Student: The target is a quercetin dioxygenase-like cupin family protein from Deinococcus: MKAVVRNWKDVPAEEPAPGVTRKYVHGEQAMVAQFELGGGSVVLWHEHPHEQISVIVSGRLRFEFGSPDAPDIMEAAAGDTVVIPGGLPHRVTVLEGARVLDVFAPPREDWTLARVEATDAG

The starting nanobody, numbered sequentially along its chain, is: QLQLVETGGGLVKPGGSLRLSCVVSGFTVSDAAMAWVRQAPGKELEWVSDISEKDKKPYYADSVKGRFTISTDNAKNTLYLQMSSLKPEDTAVYYCARFDSSDYEFASYWGQGTQVTVSS

Folding the sequences together gives this model.
């Protein structure tokens, strides 16, 4: 594997949901995803083993962590960084339309496997 | 095989009420995280309300809290949104959505939407 340079303009965009644009680049051990999130979008309570670091480029988001019955609630805006340990349940509400960079370690194989399968249909 | 069909939209005067229904097939409504999402003309999608199989706790956007109620009826395999005290700003196409049990990050299945218009 050799070093590569990528520009976000050249990375294929995906729309996993209305109002959400996702692009990502990954190596073997880490992934960076760029999200454009429309205001009012919600990521429901979920968890994943991948450690996540969210860098808020613009907009405002509300994060809830831990348990739906007694969540730790935090807001983040441009310039903030949110560190989410692997396995920590969380929910995200987009208060103002946002651009977010999410770092995952290890890479989200659930995303990369789905993309390979879709392109192999030919 | 999986289908979500919204009904119950229509024209209503300010202060009025409507109940939206989302009949699902291919899965049991209480076994999935379900949401209502709306899109007003020329605007981005706006999450309205959700309820999940895990905690059964309903969640509401601040703009509708106290006026809208989300619920499910397992016997009819239906998700509901009871809307009251409707305002012109509630005018939108309302979509029923299901989040995949393996990926609560984004809705995997959407209905075709039902139009709600609040106007004098």
């Amino acid at each position: 594997m050799k070093a590569v340079v990528r520009n976000w303009k050249d990375v294929p965009a995906e729309e996993p949901a209305p109002g959400v644009t996702r692009k990502y680049v990954h190596g073997e051990q880490a992934m960076v995803a760029q999200f454009e999130l429309g205001g009012g979008s919600v990521v429901l309570w979920h968890e994943h083993p991948h450690e996540q670091i969210s860098v808020i480029v613009s907009g405002r988001l509300r994060f809830e962590f831990g348990s739906p019955d007694a969540p730790d609630i935090m807001e983040a805006a441009a310039g903030d960084t949110v560190v989410i340990p692997g396995g920590l349940p969380h929910r995200v509400t987009v208060l103002e339309g946002a651009r977010v960079l999410d770092v995952f370690a290890p890479p989200r194989e659930d995303w990369t496997l789905a993309r390979v399968e879709a392109t192999d249909a030919g | 095989q999986l289908q979500l069909v919204e009904t119950g939209g229509g024209l209503v005067k300010p202060g009025g009420s409507l109940r939206l229904s989302c009949v699902v097939s291919g899965f049991t409504v209480s076994d999935a995280a379900m949401a209502w999402v709306r899109q007003a003309p020329g605007k981005e999608l706006e999450w309205v309300s959700d309820i999940s199989e895990k905690d059964k706790k309903p969640y509401y956007a601040d703009s509708v809290k106290g006026r809208f109620t989300i619920s499910t009826d397992n016997a009819k395999n239906t998700l509901y949104l009871q809307m009251s005290s409707l305002k012109p700003e509630d005018t939108a196409v309302y979509y029923c959505a299901r989040f995949d049990s393996s990926d609560y990050e984004f809705a995997s299945y959407w209905g075709q939407g039902t139009q709600v218009t609040v106007s004098s």

Tutor: Every structure and binding effect here is predicted by computation, not measured in a laboratory.

Student: What happens with tyrosine in place of Glu105 and proline in place of Ala107, in the binder's CDR3?

Tutor: Glu105 touches target Val43, hydrogen-bonds to His46 and forms a salt bridge with Arg108; Ala107 grazes target Pro16 and Ala17. Predicted affinity increases, so this mutant becomes the template for further replacements. The binder shifts, and Tyr105 rests against target Phe35 and Val43, while Pro107 has no lasting contact. Nonpolar packing may outweigh the lost salt bridge, though proline could also help by stiffening the loop.

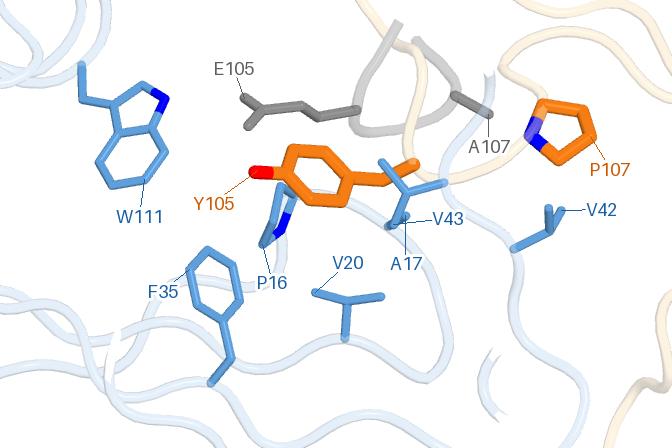
Tyrosine in place of Glu105 and proline in place of Ala107, old side chains gray and new orange, with target residues including Phe35 and Val43 in blue. In every panel, a dashed line is a polar contact in that particular model; some don't hold up in repeat predictions, and the text doesn't count them.

Student: And aspartate in place of Lys54 in CDR2, with glycine in place of Asp100 and valine in place of Ser108 in CDR3?

Tutor: None of the old residues contacts the target steadily. The combination is predicted to be beneficial and is carried forward. The pose moves again: Val108 brushes target Pro16 through Pro18, and binder Phe99 reaches target Val42. The effect may be indirect, and no single replacement can be credited.

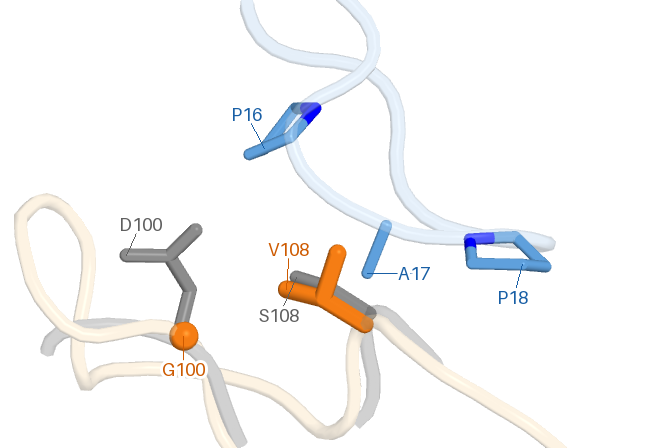
Valine in place of Ser108 and glycine in place of Asp100, with target Pro16, Ala17 and Pro18, the old binder overlaid on the new pose.

Student: What about lysine in place of Tyr59, in CDR2, and phenylalanine in place of Tyr105?

Tutor: Tyr59 hydrogen-bonds to target Trp45 and lies against Arg91. Tyr105 touches target Val43 and His46, sharing a backbone hydrogen bond with the valine. Predicted affinity is much lower. Lys59 pairs with target Glu64 but sits near positive Arg91, while Phe105 meets target Leu44 and His46 without the backbone bond. Repulsion and the missing bond may both contribute.

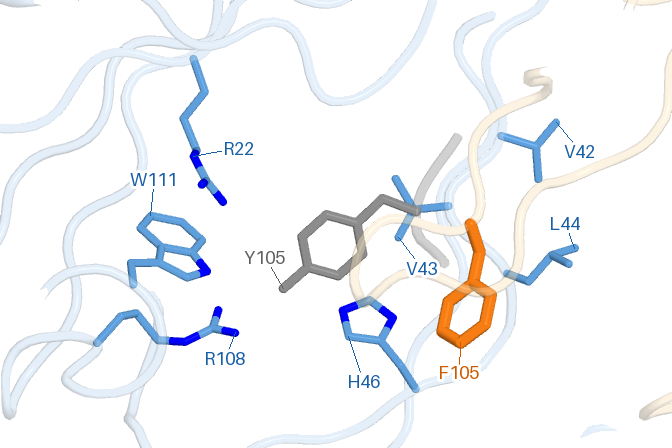
Phenylalanine in place of Tyr105, with target Val43, Leu44 and His46.

Student: Tyrosine in place of Lys57, in CDR2, and serine in place of Val108?

Tutor: Lys57 leans on target Pro68, and Val108 skims target Pro16 through Pro18. By the model, this mutant is far less likely to bind. No reliable pose emerges, so contacts cannot explain why.

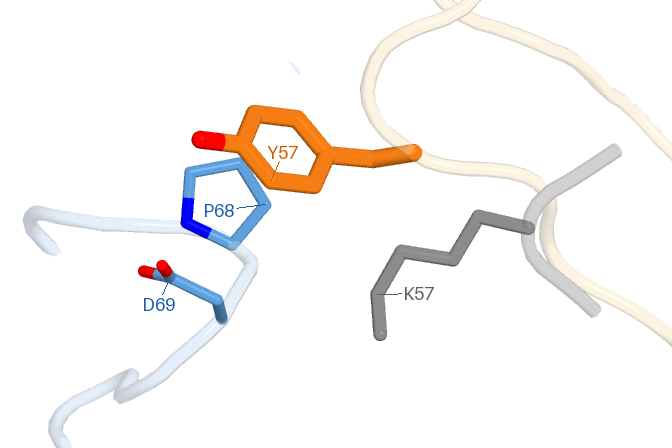
Tyrosine in place of Lys57, with target Pro68 and Asp69.

Student: How about aspartate in place of Tyr59 and threonine in place of Tyr105?

Tutor: The first tyrosine engages target Trp45 and Arg91, the second Val43 and His46. Predicted affinity decreases sharply, and the binder's placement is uncertain. Removing both rings may sacrifice too much packing.

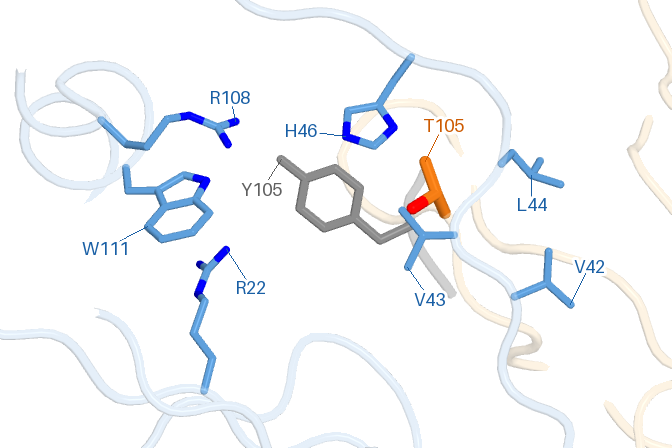
Threonine in place of Tyr105, with target Val43, Leu44 and His46.

Student: And glutamine in place of Tyr59 with tryptophan in place of Phe106?

Tutor: Tyr59 contacts target Trp45 and Arg91. Phe106, in CDR3, occupies a hydrophobic patch of target Pro16, Ala17, Val20, Phe35, Leu37 and Val43. The pair is predicted to be strongly deleterious. Tryptophan may suit that patch poorly, but without a trustworthy pose this is conjecture.

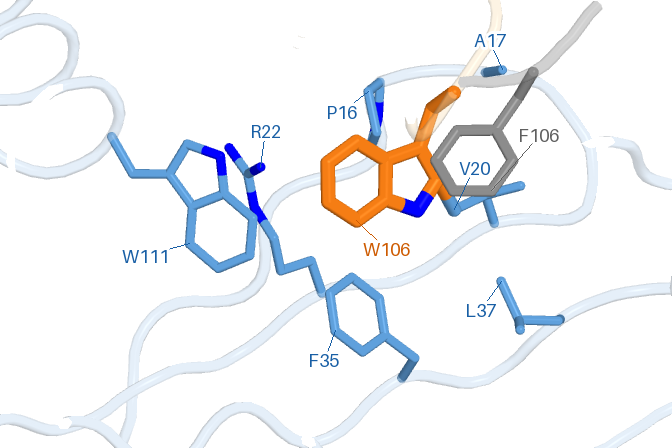
Tryptophan in place of Phe106, with target Val20, Phe35 and Leu37.

Student: What does glycine in place of both Tyr105 and Val108 do?

Tutor: It removes a ring lying against target Val43 and His46, and a side chain grazing Pro16 through Pro18. Predicted affinity is lower. In a shifted pose, Gly105 makes a backbone hydrogen bond with target Leu44, and Gly108 has no stable partner. Lost packing and a floppier loop are plausible causes.

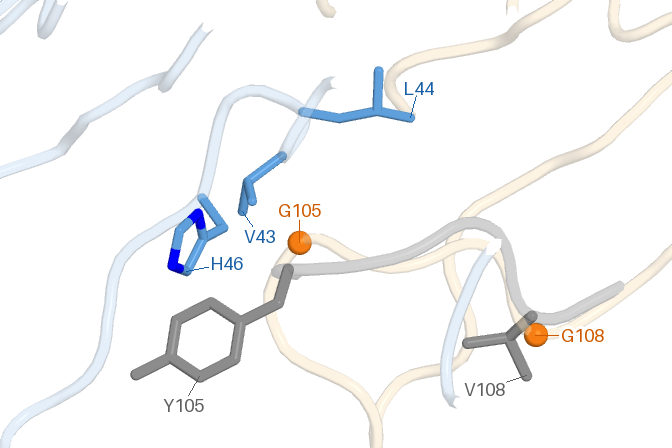
Glycine in place of Tyr105 and Val108, with target Val43, Leu44 and His46, the old binder overlaid on the new pose.

Student: Glutamate in place of Ser101 and proline in place of Tyr104, both in CDR3?

Tutor: Ser101 has no regular contact, and Tyr104 only brushes target Leu44 and Trp45. This mutant is more likely to bind, by the model, and becomes the template. Glu101 remains unengaged, but Pro104 settles against target Trp111. Binder Asp103 gains a salt bridge to target Arg108, and Tyr105 a backbone hydrogen bond to target Leu44. Proline may shape the loop favorably, although its effect is not isolated.

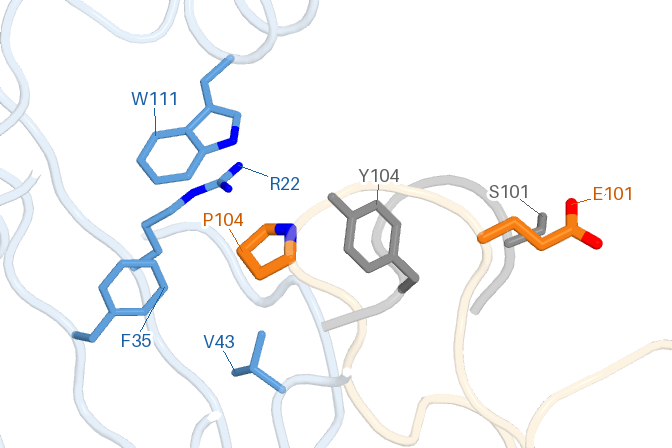
Proline in place of Tyr104 and glutamate in place of Ser101, with target Phe35 and Trp111, the old binder overlaid on the new pose.

Student: What about phenylalanine in place of Tyr59 and tryptophan in place of Phe106?

Tutor: Tyr59 still hydrogen-bonds to target Trp45, and Phe106 covers the hydrophobic patch. Predicted affinity decreases greatly. Phe59 touches target Trp45 and Arg91 but lacks the bonding hydroxyl. Trp106 stays on the patch, trading target Pro16 for Ser41. With so much contact retained, the size of the drop is hard to explain; the larger ring may fit awkwardly.

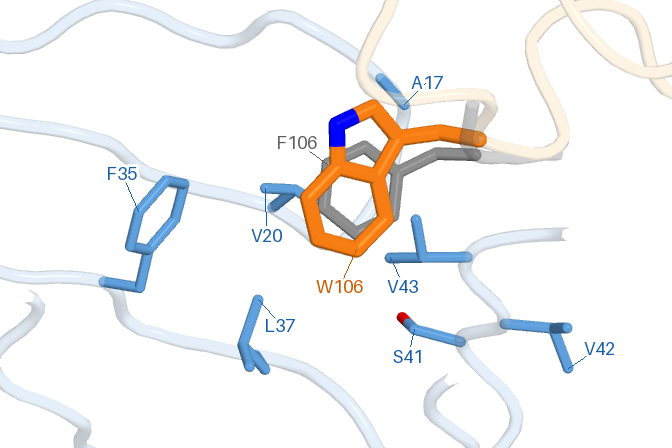
Tryptophan in place of Phe106, with target Phe35, Leu37 and Ser41.

Student: And leucine in place of Tyr59 with valine in place of Phe106?

Tutor: The same contacts are at stake, and predicted affinity is lower. Leu59 keeps only target Arg91, and Val106 reaches only target Val20 and Val43. Valine is probably too short to span the patch.

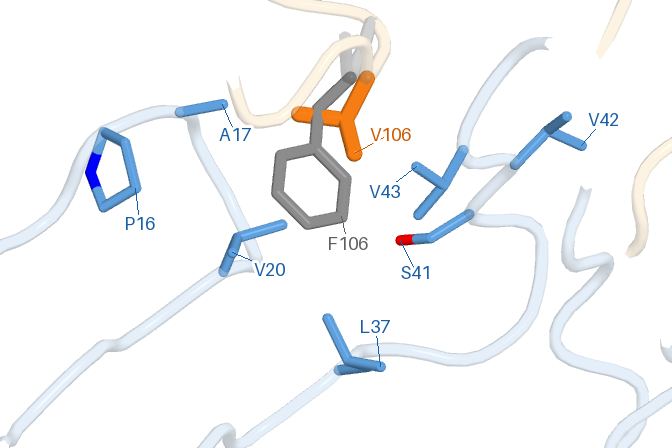
Valine in place of Phe106, with target Val20, Leu37 and Val43.

Student: Suppose valine in place of Phe106 comes with asparagine in place of Phe99?

Tutor: Phe106 holds the patch, while Phe99, also in CDR3, covers target Val42 and Leu44. This is predicted to be highly deleterious. The binder moves, leaving Val106 just grazing target Ala17. Asn99 touches target Leu44 and hydrogen-bonds to the Trp45 backbone, apparently poor compensation for losing both aromatic rings.

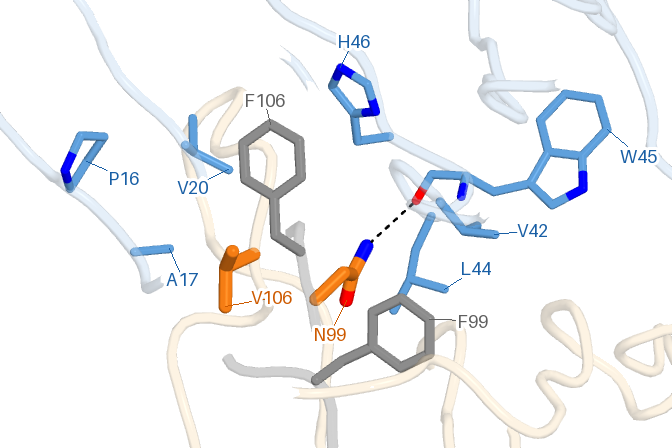
Valine in place of Phe106 and asparagine in place of Phe99, with target Ala17, Leu44 and Trp45.

Student: Proline in place of Ala33, in CDR1, and glycine in place of Asp103?

Tutor: Ala33 lightly touches target Leu44, and Asp103 pairs with target Arg108. By the model, the mutant is much less likely to bind. Pro33 presses against Leu44, but Gly103 has no steady partner, and binder Pro104 leaves target Trp111. Losing the salt bridge and loosening the loop may be responsible, though Pro33 could share the blame.

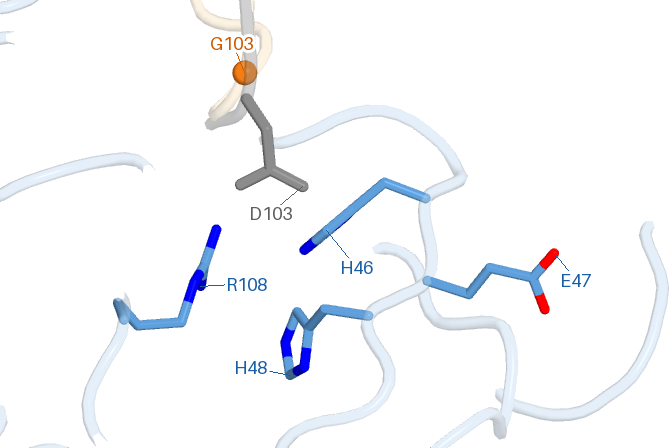
Glycine in place of Asp103, with target His46 and Arg108.

Student: How does histidine fare in place of both Phe99 and Tyr105?

Tutor: Phe99 sits on target Val42 and Leu44; Tyr105 meets target Leu44 and His46 and bonds to the leucine's backbone. Predicted affinity is far lower. The histidines keep those neighbors, but the backbone bond disappears. Smaller, more polar rings probably suit this largely nonpolar surface less well.

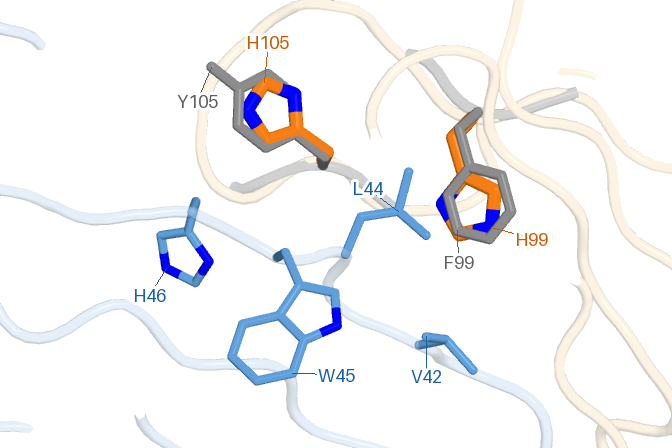
Histidine in place of Phe99 and Tyr105, with target Val42, Leu44 and His46.

Student: And tyrosine in place of both Phe106 and Pro107?

Tutor: Phe106 fills the patch, and Pro107 skims target Ala17, Pro18 and Val42. Predicted affinity decreases steeply. Tyr106 merely brushes target Pro16 and Arg22, and Tyr107 finds no lasting contact. The patch may not accommodate a hydroxyl, or the bulky neighbor may distort the loop.

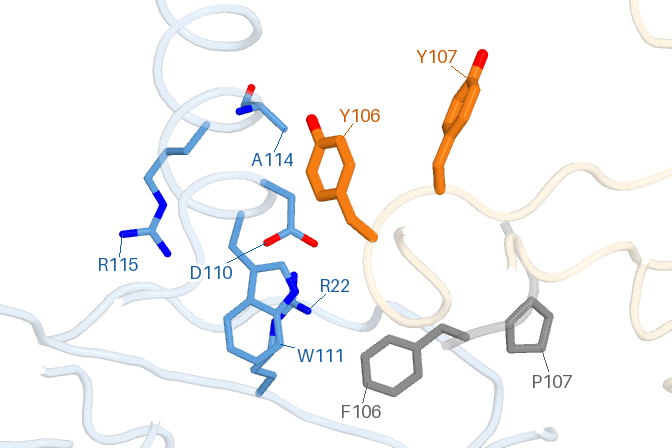
Tyrosine in place of Phe106 and Pro107, with target Arg22 and Trp111, the old binder overlaid on the new pose.

Student: What about proline in place of Tyr59 and methionine in place of Pro107?

Tutor: Tyr59 engages target Trp45 and Arg91, while Pro107 only grazes target Ala17, Pro18 and Val42. Predicted affinity is higher, and both replacements enter the template. Met107 lies against target Ser41 and Val42, and binder Glu44 gains a hydrogen bond to the target's Gly39 backbone. Pro59 scarcely reaches Arg91, so the tyrosine's hydrogen bond is dispensable here. Methionine's flexible reach may add useful packing, though either replacement could contribute.

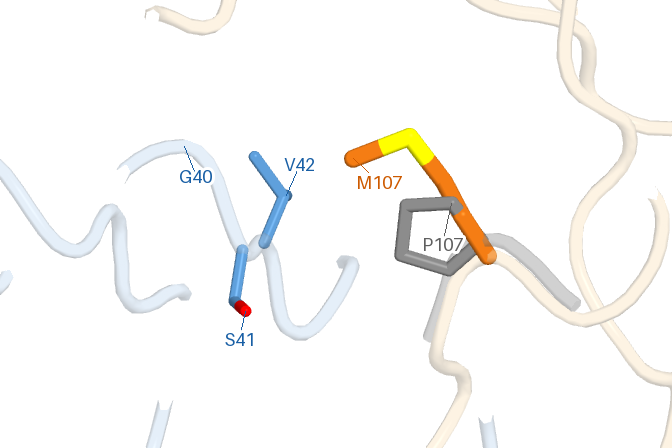
Methionine in place of Pro107, with target Gly40, Ser41 and Val42.

Student: Leucine in place of Tyr105 and proline in place of Phe106?

Tutor: Tyr105 holds target Leu44 and His46, and Phe106 the hydrophobic patch. The pair is predicted to be severely deleterious, with no dependable pose. Both rings are lost, and proline may also bend the backbone unfavorably.

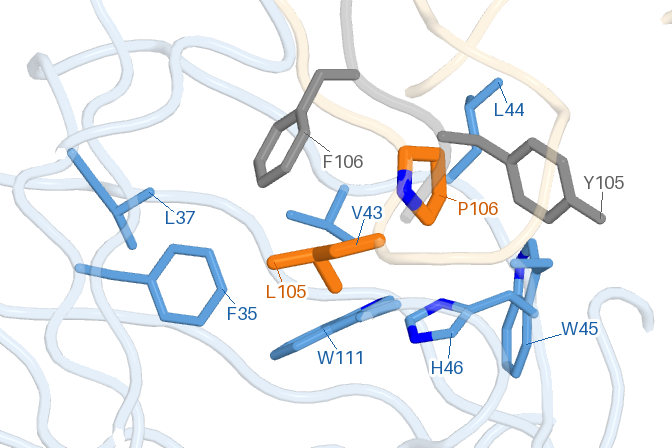
Proline in place of Phe106 and leucine in place of Tyr105, with target Phe35, Leu44 and His46.

Student: Which design comes out best overall?

Tutor: The template carrying Asp54, Pro59, Gly100, Glu101, Pro104, Tyr105, Met107 and Val108, whose predicted affinity is far higher than the starting nanobody's: QLQLVETGGGLVKPGGSLRLSCVVSGFTVSDAAMAWVRQAPGKELEWVSDISEDDKKPPYADSVKGRFTISTDNAKNTLYLQMSSLKPEDTAVYYCARFGESDPYFMVYWGQGTQVTVSS

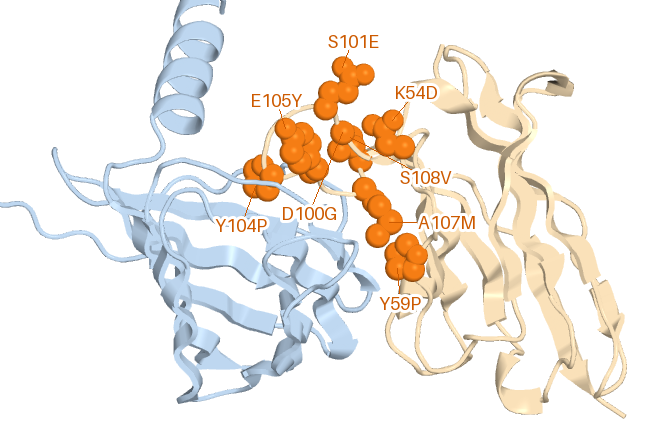
The final complex, target pale blue and binder pale orange, with side chains that differ from the start as orange spheres.

Student: So what does this target want from a binder?

Tutor: The predictions favor a largely hydrophobic CDR3: phenylalanine at 106 for the patch around target Val20, Phe35 and Leu37, phenylalanine at 99 over target Val42 and Leu44, and tyrosine at 105 along target Leu44 and His46. Around these, they favor aspartate at 103 facing target Arg108, proline at 104 against target Trp111, and methionine at 107 beside target Val42. Binder Glu44, Leu45, Trp47 and Asp50 add contacts, but no mutant tests them.

The predictions disfavor smaller, larger or hydroxyl-bearing residues at 106, polar ones at 99, and giving up Tyr105 or Asp103. Because every mutant combines replacements, these preferences for individual positions remain inferences.